The target is a tetratricopeptide repeat protein from Wolbachia.

Target sequence: MNGLLAIQEKHYGSDHFQIAIALINLGIVYGTSGDPQKQRELLEQALAIQEKHYEPNHFTVAIILKNLGGTYGDLGDSQKAKELFERALPIFEKHYDPDHLEVAKLLANLSITYGDLGNPQKAKELLEQASFILEKHHVHDYF

Starting minibinder: LHMTPAIAATMAKAKAGMRFEANEPVTPSDDTGIDDDDERDRDRLQARDLREFVRMYYNALKAAE

Computed backbone of the complex, before any changes:
């Protein structure tokens, strides 16, 4: 039985991982439909599952933190959004190359959050960092 | 910080755009990567949209000083 479960996890991930992915994707459907409260509920369920099975700084946790940060921003809780994005950012930077597009997206999200919190100087600094990454991609595209 | 209606509208559109980007479906990464050209095109479009957001929002914040 353990050998069969290992084969399933290799090809399809574990049952808890698949449940968490389904919850995230269902949450995205609700968020796209204009129901960020339902999205928050589903993403928090996915987060609880993954935190039970992974370390707090695991990348599968960081994916949920990023999405949940956006959801709390939509709900008007910019302080919570900031905390979630700031926890996710170093995990993304370790997982990707520091000049990866996904790092630039997270910096941009955090800039919006700082703008909402009344700190436009920090927001501009974060946008400058994102711009630096994005200009590297632009130059590479034309070489 | 002086927040005109035009600057506030720009910031709201920027925020909505970044929220839409975060709503992309998540899939397990177990495929061979055969669709590399499609992934490269999607990334190129996302990077272009993000550059426009960064430029727009930075300028709005600067104008509100």
């Amino acid at each position: 039985m353990n050998g069969l479960l290992a084969i399933q996890e290799k090809h399809y991930g574990s049952d808890h991982f698949q449940i968490a992915i389904a919850l995230i994707n269902l949450g995205i459907v609700y968020g796209t439909s204009g129901d960020p409260q339902k999205q928050r509920e589903l993403l928090e369920q996915a987060l609880a599952i993954q935190e039970k099975h992974y370390e707090p700084n695991h990348f599968t946790v960081a994916i949920i933190l990023k999405n949940l940060g956006g959801t709390y921003g939509d709900l008007g809780d910019s302080q919570k959004a900031k905390e979630l994005f700031e926890r996710a950012l170093p995990i993304f930077e370790k997982h990707y190359d520091p000049d990866h597009l996904e790092v630039a997206k997270l910096l941009a999200n955090l800039s919006i959050t700082y703008g909402d919190l009344g700190n436009p100087q920090k927001a501009k600094e974060l946008l400058e960092q994102a711009s630096f990454i994005l200009e590297k991609h632009h130059v590479h595209d034309y070489f | 910080l002086h927040m005109t209606p035009a600057i506030a509208a720009t910031m709201a559109k920027a925020k909505a755009g970044m929220r839409f980007e975060a709503n992309e479906p998540v899939t397990p990464s177990d495929d061979t990567g055969i669709d590399d050209d499609d992934e490269r095109d999607r990334d190129r479009l996302q990077a272009r949209d993000l550059r426009e957001f960064v430029r727009m929002y930075y300028n709005a914040l600067k104008a509100a000083e």

All structures and binding effects described here are computed rather than measured.

The first design carries R51V, in the binder's second helix, and is predicted to engage the target about as strongly as the starting sequence. The arginine lies against target L134 and H138; valine keeps only L134, and the pose shifts. The long charged side chain appears dispensable, but the start remains the running best.

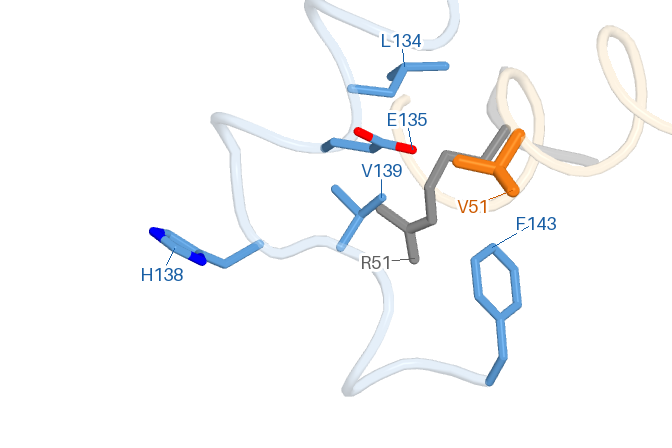
R51V with target L134, E135, H138, V139 and F143; the old side chain is gray, the new one orange and target residues blue. The close-ups each come from a single predicted structure, whose polar contacts are dashed; the text goes by what most predictions agree on, which may be fewer bonds.

A22N, in the first helix, favors binding in the prediction. Alanine only grazes target I28 and N67, whereas asparagine hydrogen-bonds to target N109. Reaching that polar side chain probably explains the gain, even though binder V54 loses touch with target S131. This design becomes the running best.

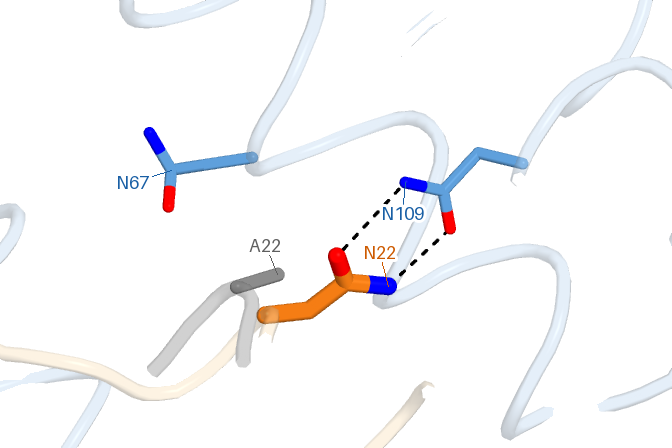
A22N with target N67 and N109.

The binder carrying M18I is expected to underperform the running best. From the first helix, methionine spreads across target K105, A108, N109 and I112. With isoleucine the pose shifts: the side chain meets target I63, K66 and F92, and its backbone bonds to target N67. Binder K15 trades target D116 for D74, which binder R19 releases. A β-branched residue may be unable to follow the surface as flexible methionine does, so M18 stays.

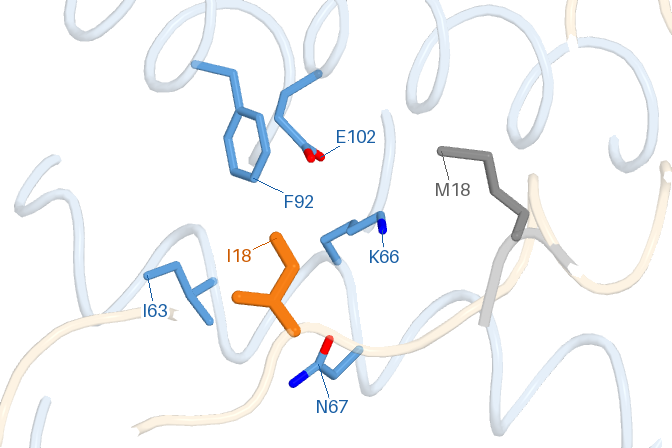
M18I with target I63, K66, N67, F92 and E102, the old binder superimposed on the new pose.

Y58K seems to hurt predicted binding badly. This second-helix tyrosine rests on target K124, L127 and E128 and hydrogen-bonds to E128. Lysine keeps L127 and forms a salt bridge with E128, but loses K124. The charge pair is apparently a poor substitute for the ring's broad surface, and the tyrosine is retained.

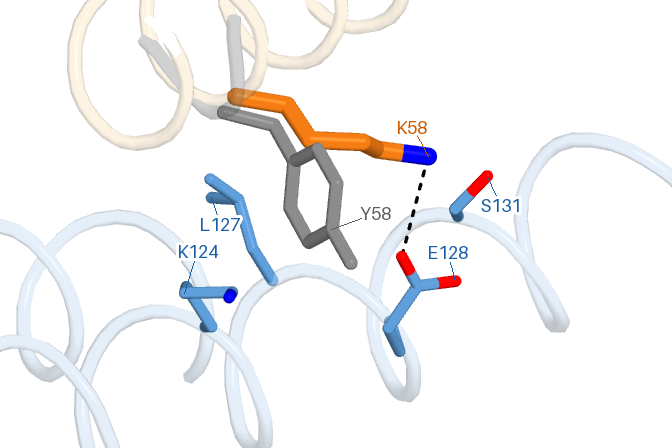
Y58K with target K124, L127, E128 and S131.

The modelling suggests that F53I has little effect on recognition of the target. Phenylalanine, on the second helix, covers target A108 and I112, while isoleucine finds no lasting partner. The first helix adjusts: the hydrogen bond to target N109 passes from binder N22 to the M18 backbone, and binder R19 picks up target G70. These gains may offset the missing ring. The running best is unchanged.

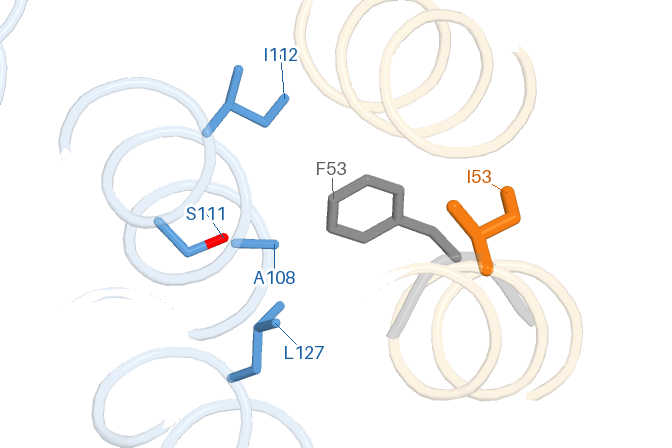
F53I with target A108, S111, I112 and L127.

With V26H in place, the binder is predicted to bind less well. This loop valine sits against target I24 and I63, its backbone hydrogen-bonded to target N25. Histidine holds none of these contacts, and the pose shifts. The patch seems to prefer an aliphatic side chain to a polar ring, and the edit is dropped.

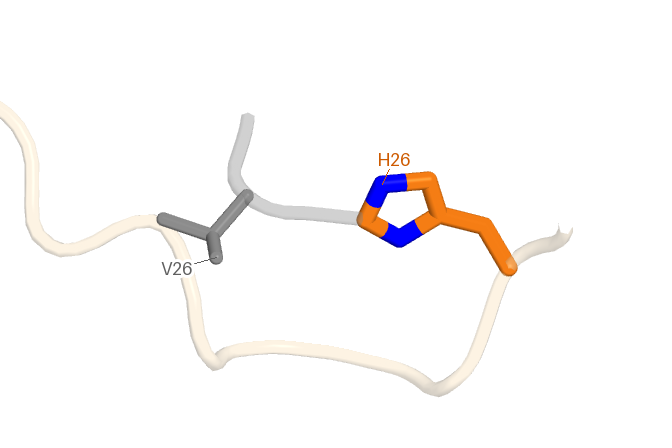
V26H, the old binder superimposed on the new pose, with no target residue near enough to draw.

The L1M variant is computed to engage the target about as strongly as the running best. Leucine at the binder's N-terminus touches target P120, and methionine makes no steady contact. Elsewhere, binder E24 gains a salt bridge to target K105 but also approaches the like-charged target E102. The terminal contact appears to matter little, and L1 stays.

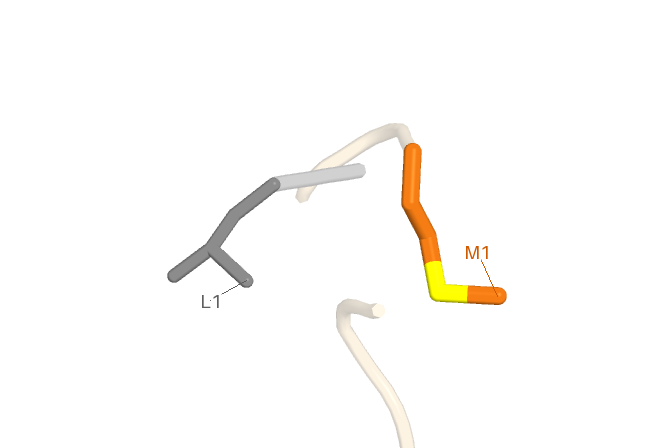
L1M, the old binder overlaid on the new pose, with no target residue in drawing range.

Y57H, in the second helix, strongly disfavors predicted binding. Tyrosine spans target I112 and L127; the smaller histidine reaches only L127. The loss extends to the first helix, where binder M18 leaves target A108 and I112 and binder N22 loses its bond to target N109. The large ring probably helps seat both helices on this hydrophobic surface, and it is kept.

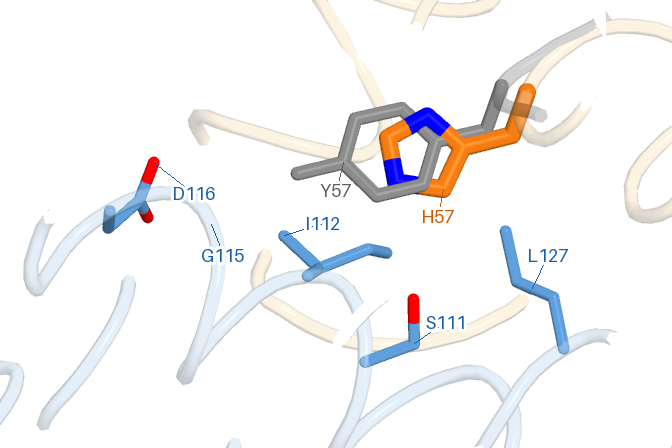
Y57H with target S111, I112, G115, D116 and L127.

Carrying R19K, the binder roughly matches the running best in modelled binding. From the first helix, either side chain lies against target D74 and forms a salt bridge with it, which suggests that a positive charge on a long arm is sufficient. The edit is not carried forward.

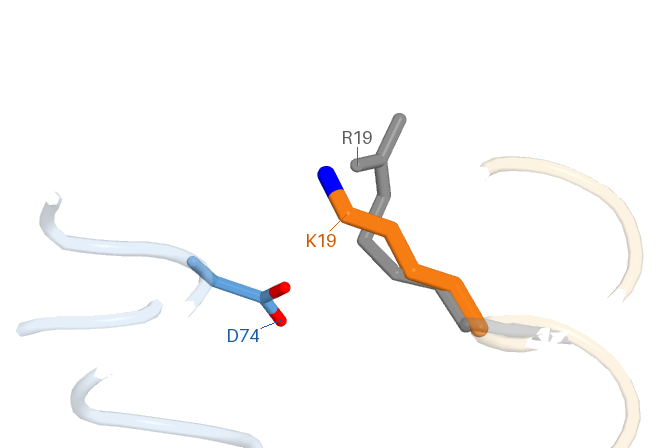
R19K with target D74.

K15Y looks harmful to predicted binding. The first-helix lysine lies along target I112 and pairs with target D116, whereas tyrosine settles on nothing. Binder K13 takes over the salt bridge, but binder M18 comes away from target A108, N109 and I112. Lysine's hydrocarbon stem and charged tip plausibly hold this helix in register, so K15 remains.

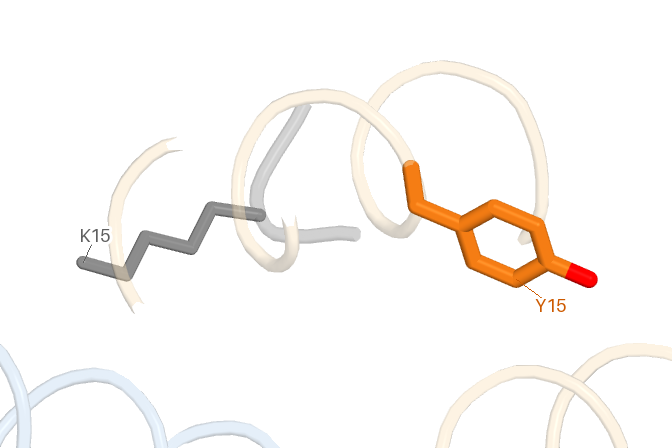
K15Y, the old binder superimposed on the new pose, with no target residue close enough to draw.

The calculations suggest that E21L enhances recognition of the target. In the running best, this first-helix glutamate has no steady partner, and leucine only brushes target K105. Elsewhere, binder N23 gains target I28 while losing its hydrogen bond to target Q39, and binder Y57 gains target S111. Leucine's own contact hardly explains the result, though removing an unpaired charge may help. E21L joins A22N in the running best.

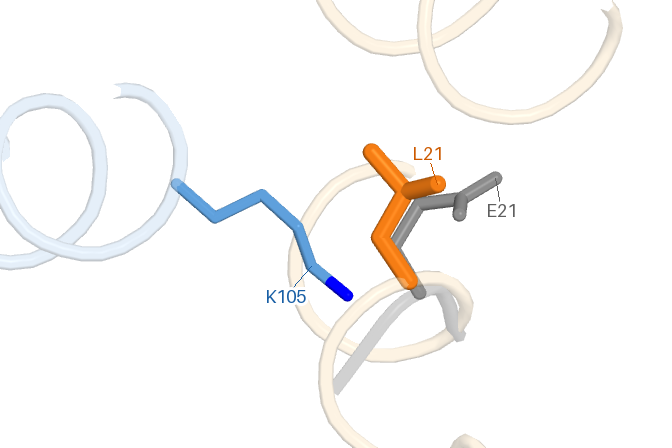
E21L with target K105.

With R44E, the binder is expected to bind about the same. The second-helix arginine only skims target V139, and glutamate makes no lasting contact. Reversing the charge is presumably tolerated because the position lies at the margin of the interface. R44 is kept.

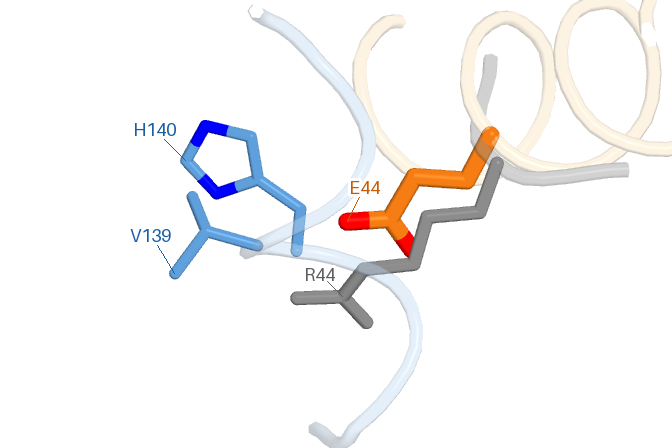
R44E with target V139 and H140.

The N22T variant is predicted to hold the target about as firmly as the running best does. Threonine rests against target N109 instead of hydrogen-bonding to it, and the backbone of binder M18 and binder R19 now supply bonds to that residue. Either small polar side chain seems adequate while N109 stays engaged. Asparagine is carried on.

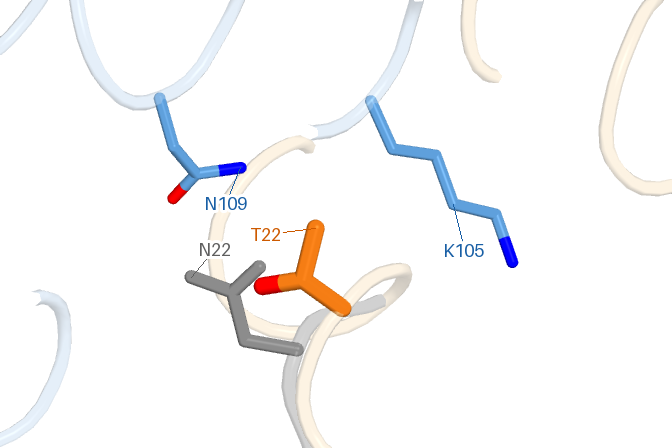
N22T with target K105 and N109.

R51L has an essentially neutral influence on computed binding. Arginine now touches only target L134, and leucine adds target S131 and E135. Meanwhile the first helix exchanges some contacts, with binder R19 leaning on target I112 instead of D74. The wider footprint at position 51 brings no evident benefit, and the running best stands.

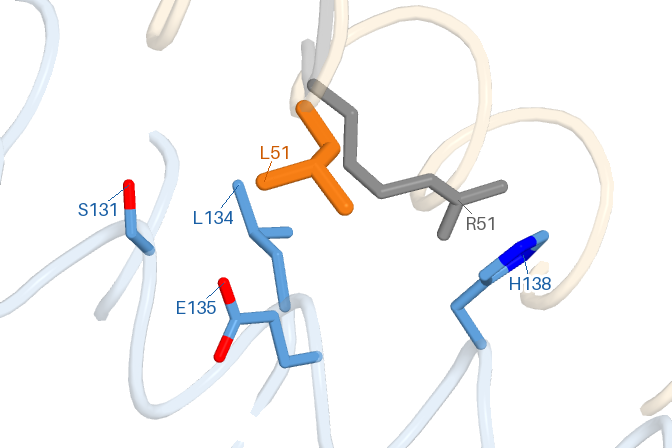
R51L with target S131, L134, E135 and H138.

The design with V54I is modelled as level with the running best. In the second helix, valine touches target L127, and isoleucine extends to target A130 and S131 as well. There seems to be room for the extra carbon but little reward for it, so V54 stays.

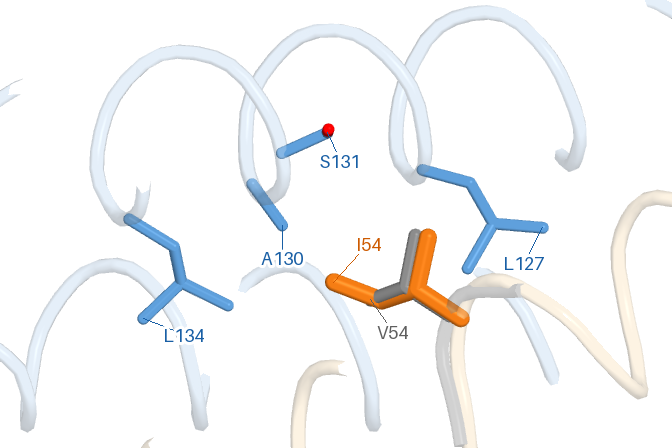
V54I with target L127, A130, S131 and L134.

E65D appears neutral for predicted binding. Both acids form a salt bridge with target K124, probably because the binder's C-terminus is flexible enough to accommodate the shorter side chain. The glutamate is retained.

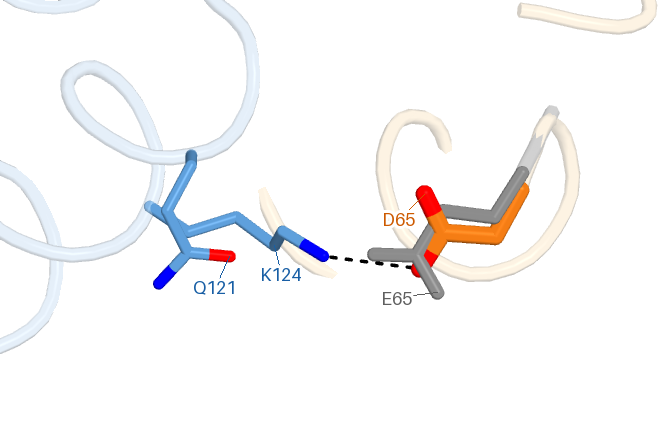
E65D with target Q121 and K124.

The modelling suggests that R51V, now alongside E21L and A22N, leaves recognition much as it is. Valine keeps the contact with target L134 and adds target V139, while binder A47 meets target L101. Again, the identity of residue 51 seems to matter little, and the edit is not taken up.

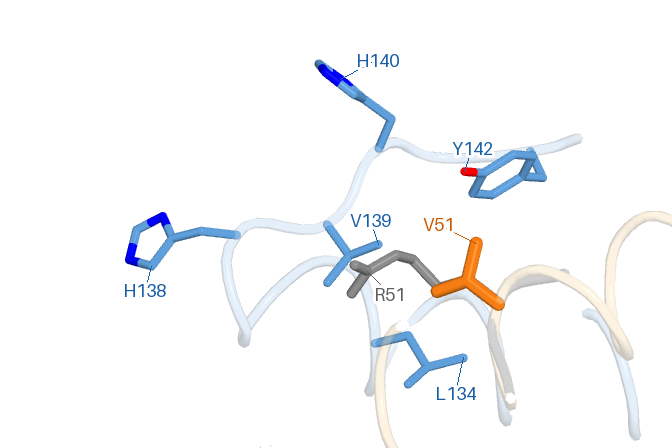
R51V with target L134, H138, V139, H140 and Y142.

With V26I in place, predicted binding is about the same. The side-chain contact moves from target I21 to I24, and the backbone hydrogen bond to target N25 survives. Unlike histidine, another branched aliphatic residue apparently keeps the loop docked. V26 stays.

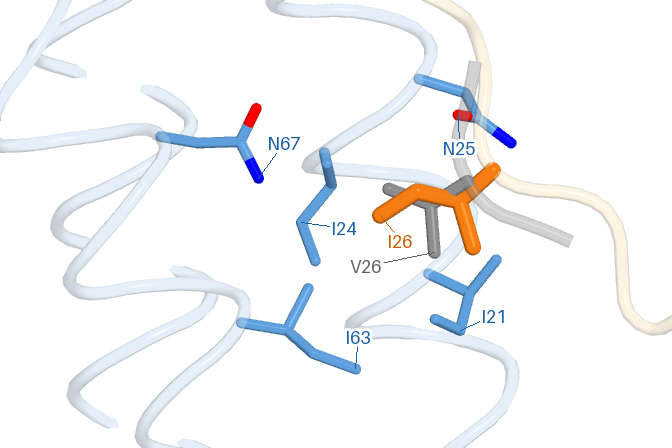
V26I with target I21, I24, N25, I63 and N67.

The best design of the series carries E21L and A22N, and is predicted to bind far better than the start: LHMTPAIAATMAKAKAGMRFLNNEPVTPSDDTGIDDDDERDRDRLQARDLREFVRMYYNALKAAE

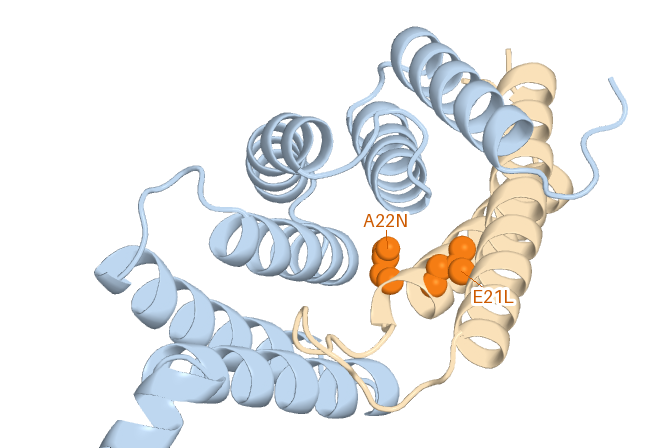
The final complex, with the target pale blue, the binder pale orange and side chains that differ from the start as orange spheres.

The predictions favor a binder that covers the target's helical surface around A108, I112 and L127. Binder Y57 and Y58 matter most among the positions varied, and both seem to need a large aromatic ring: histidine at 57 or lysine at 58 is very costly. On the first helix, the preference is for flexible methionine over isoleucine at 18, and for lysine over tyrosine at 15, facing target D116. A small polar residue at 22 that reaches target N109 does better than alanine, and leucine at 21 does better than glutamate. In the loop, position 26 is best as valine or isoleucine, with its backbone bonded to target N25, and histidine is to be avoided.

There is more freedom elsewhere in the binder. Arginine or lysine at 19 pairs with target D74, and either acid at 65 pairs with target K124. Positions 1, 44, 51, 53 and 54 tolerate the substitutions tried, and adding hydrophobic contact at 51 or 54 does not by itself improve predicted binding.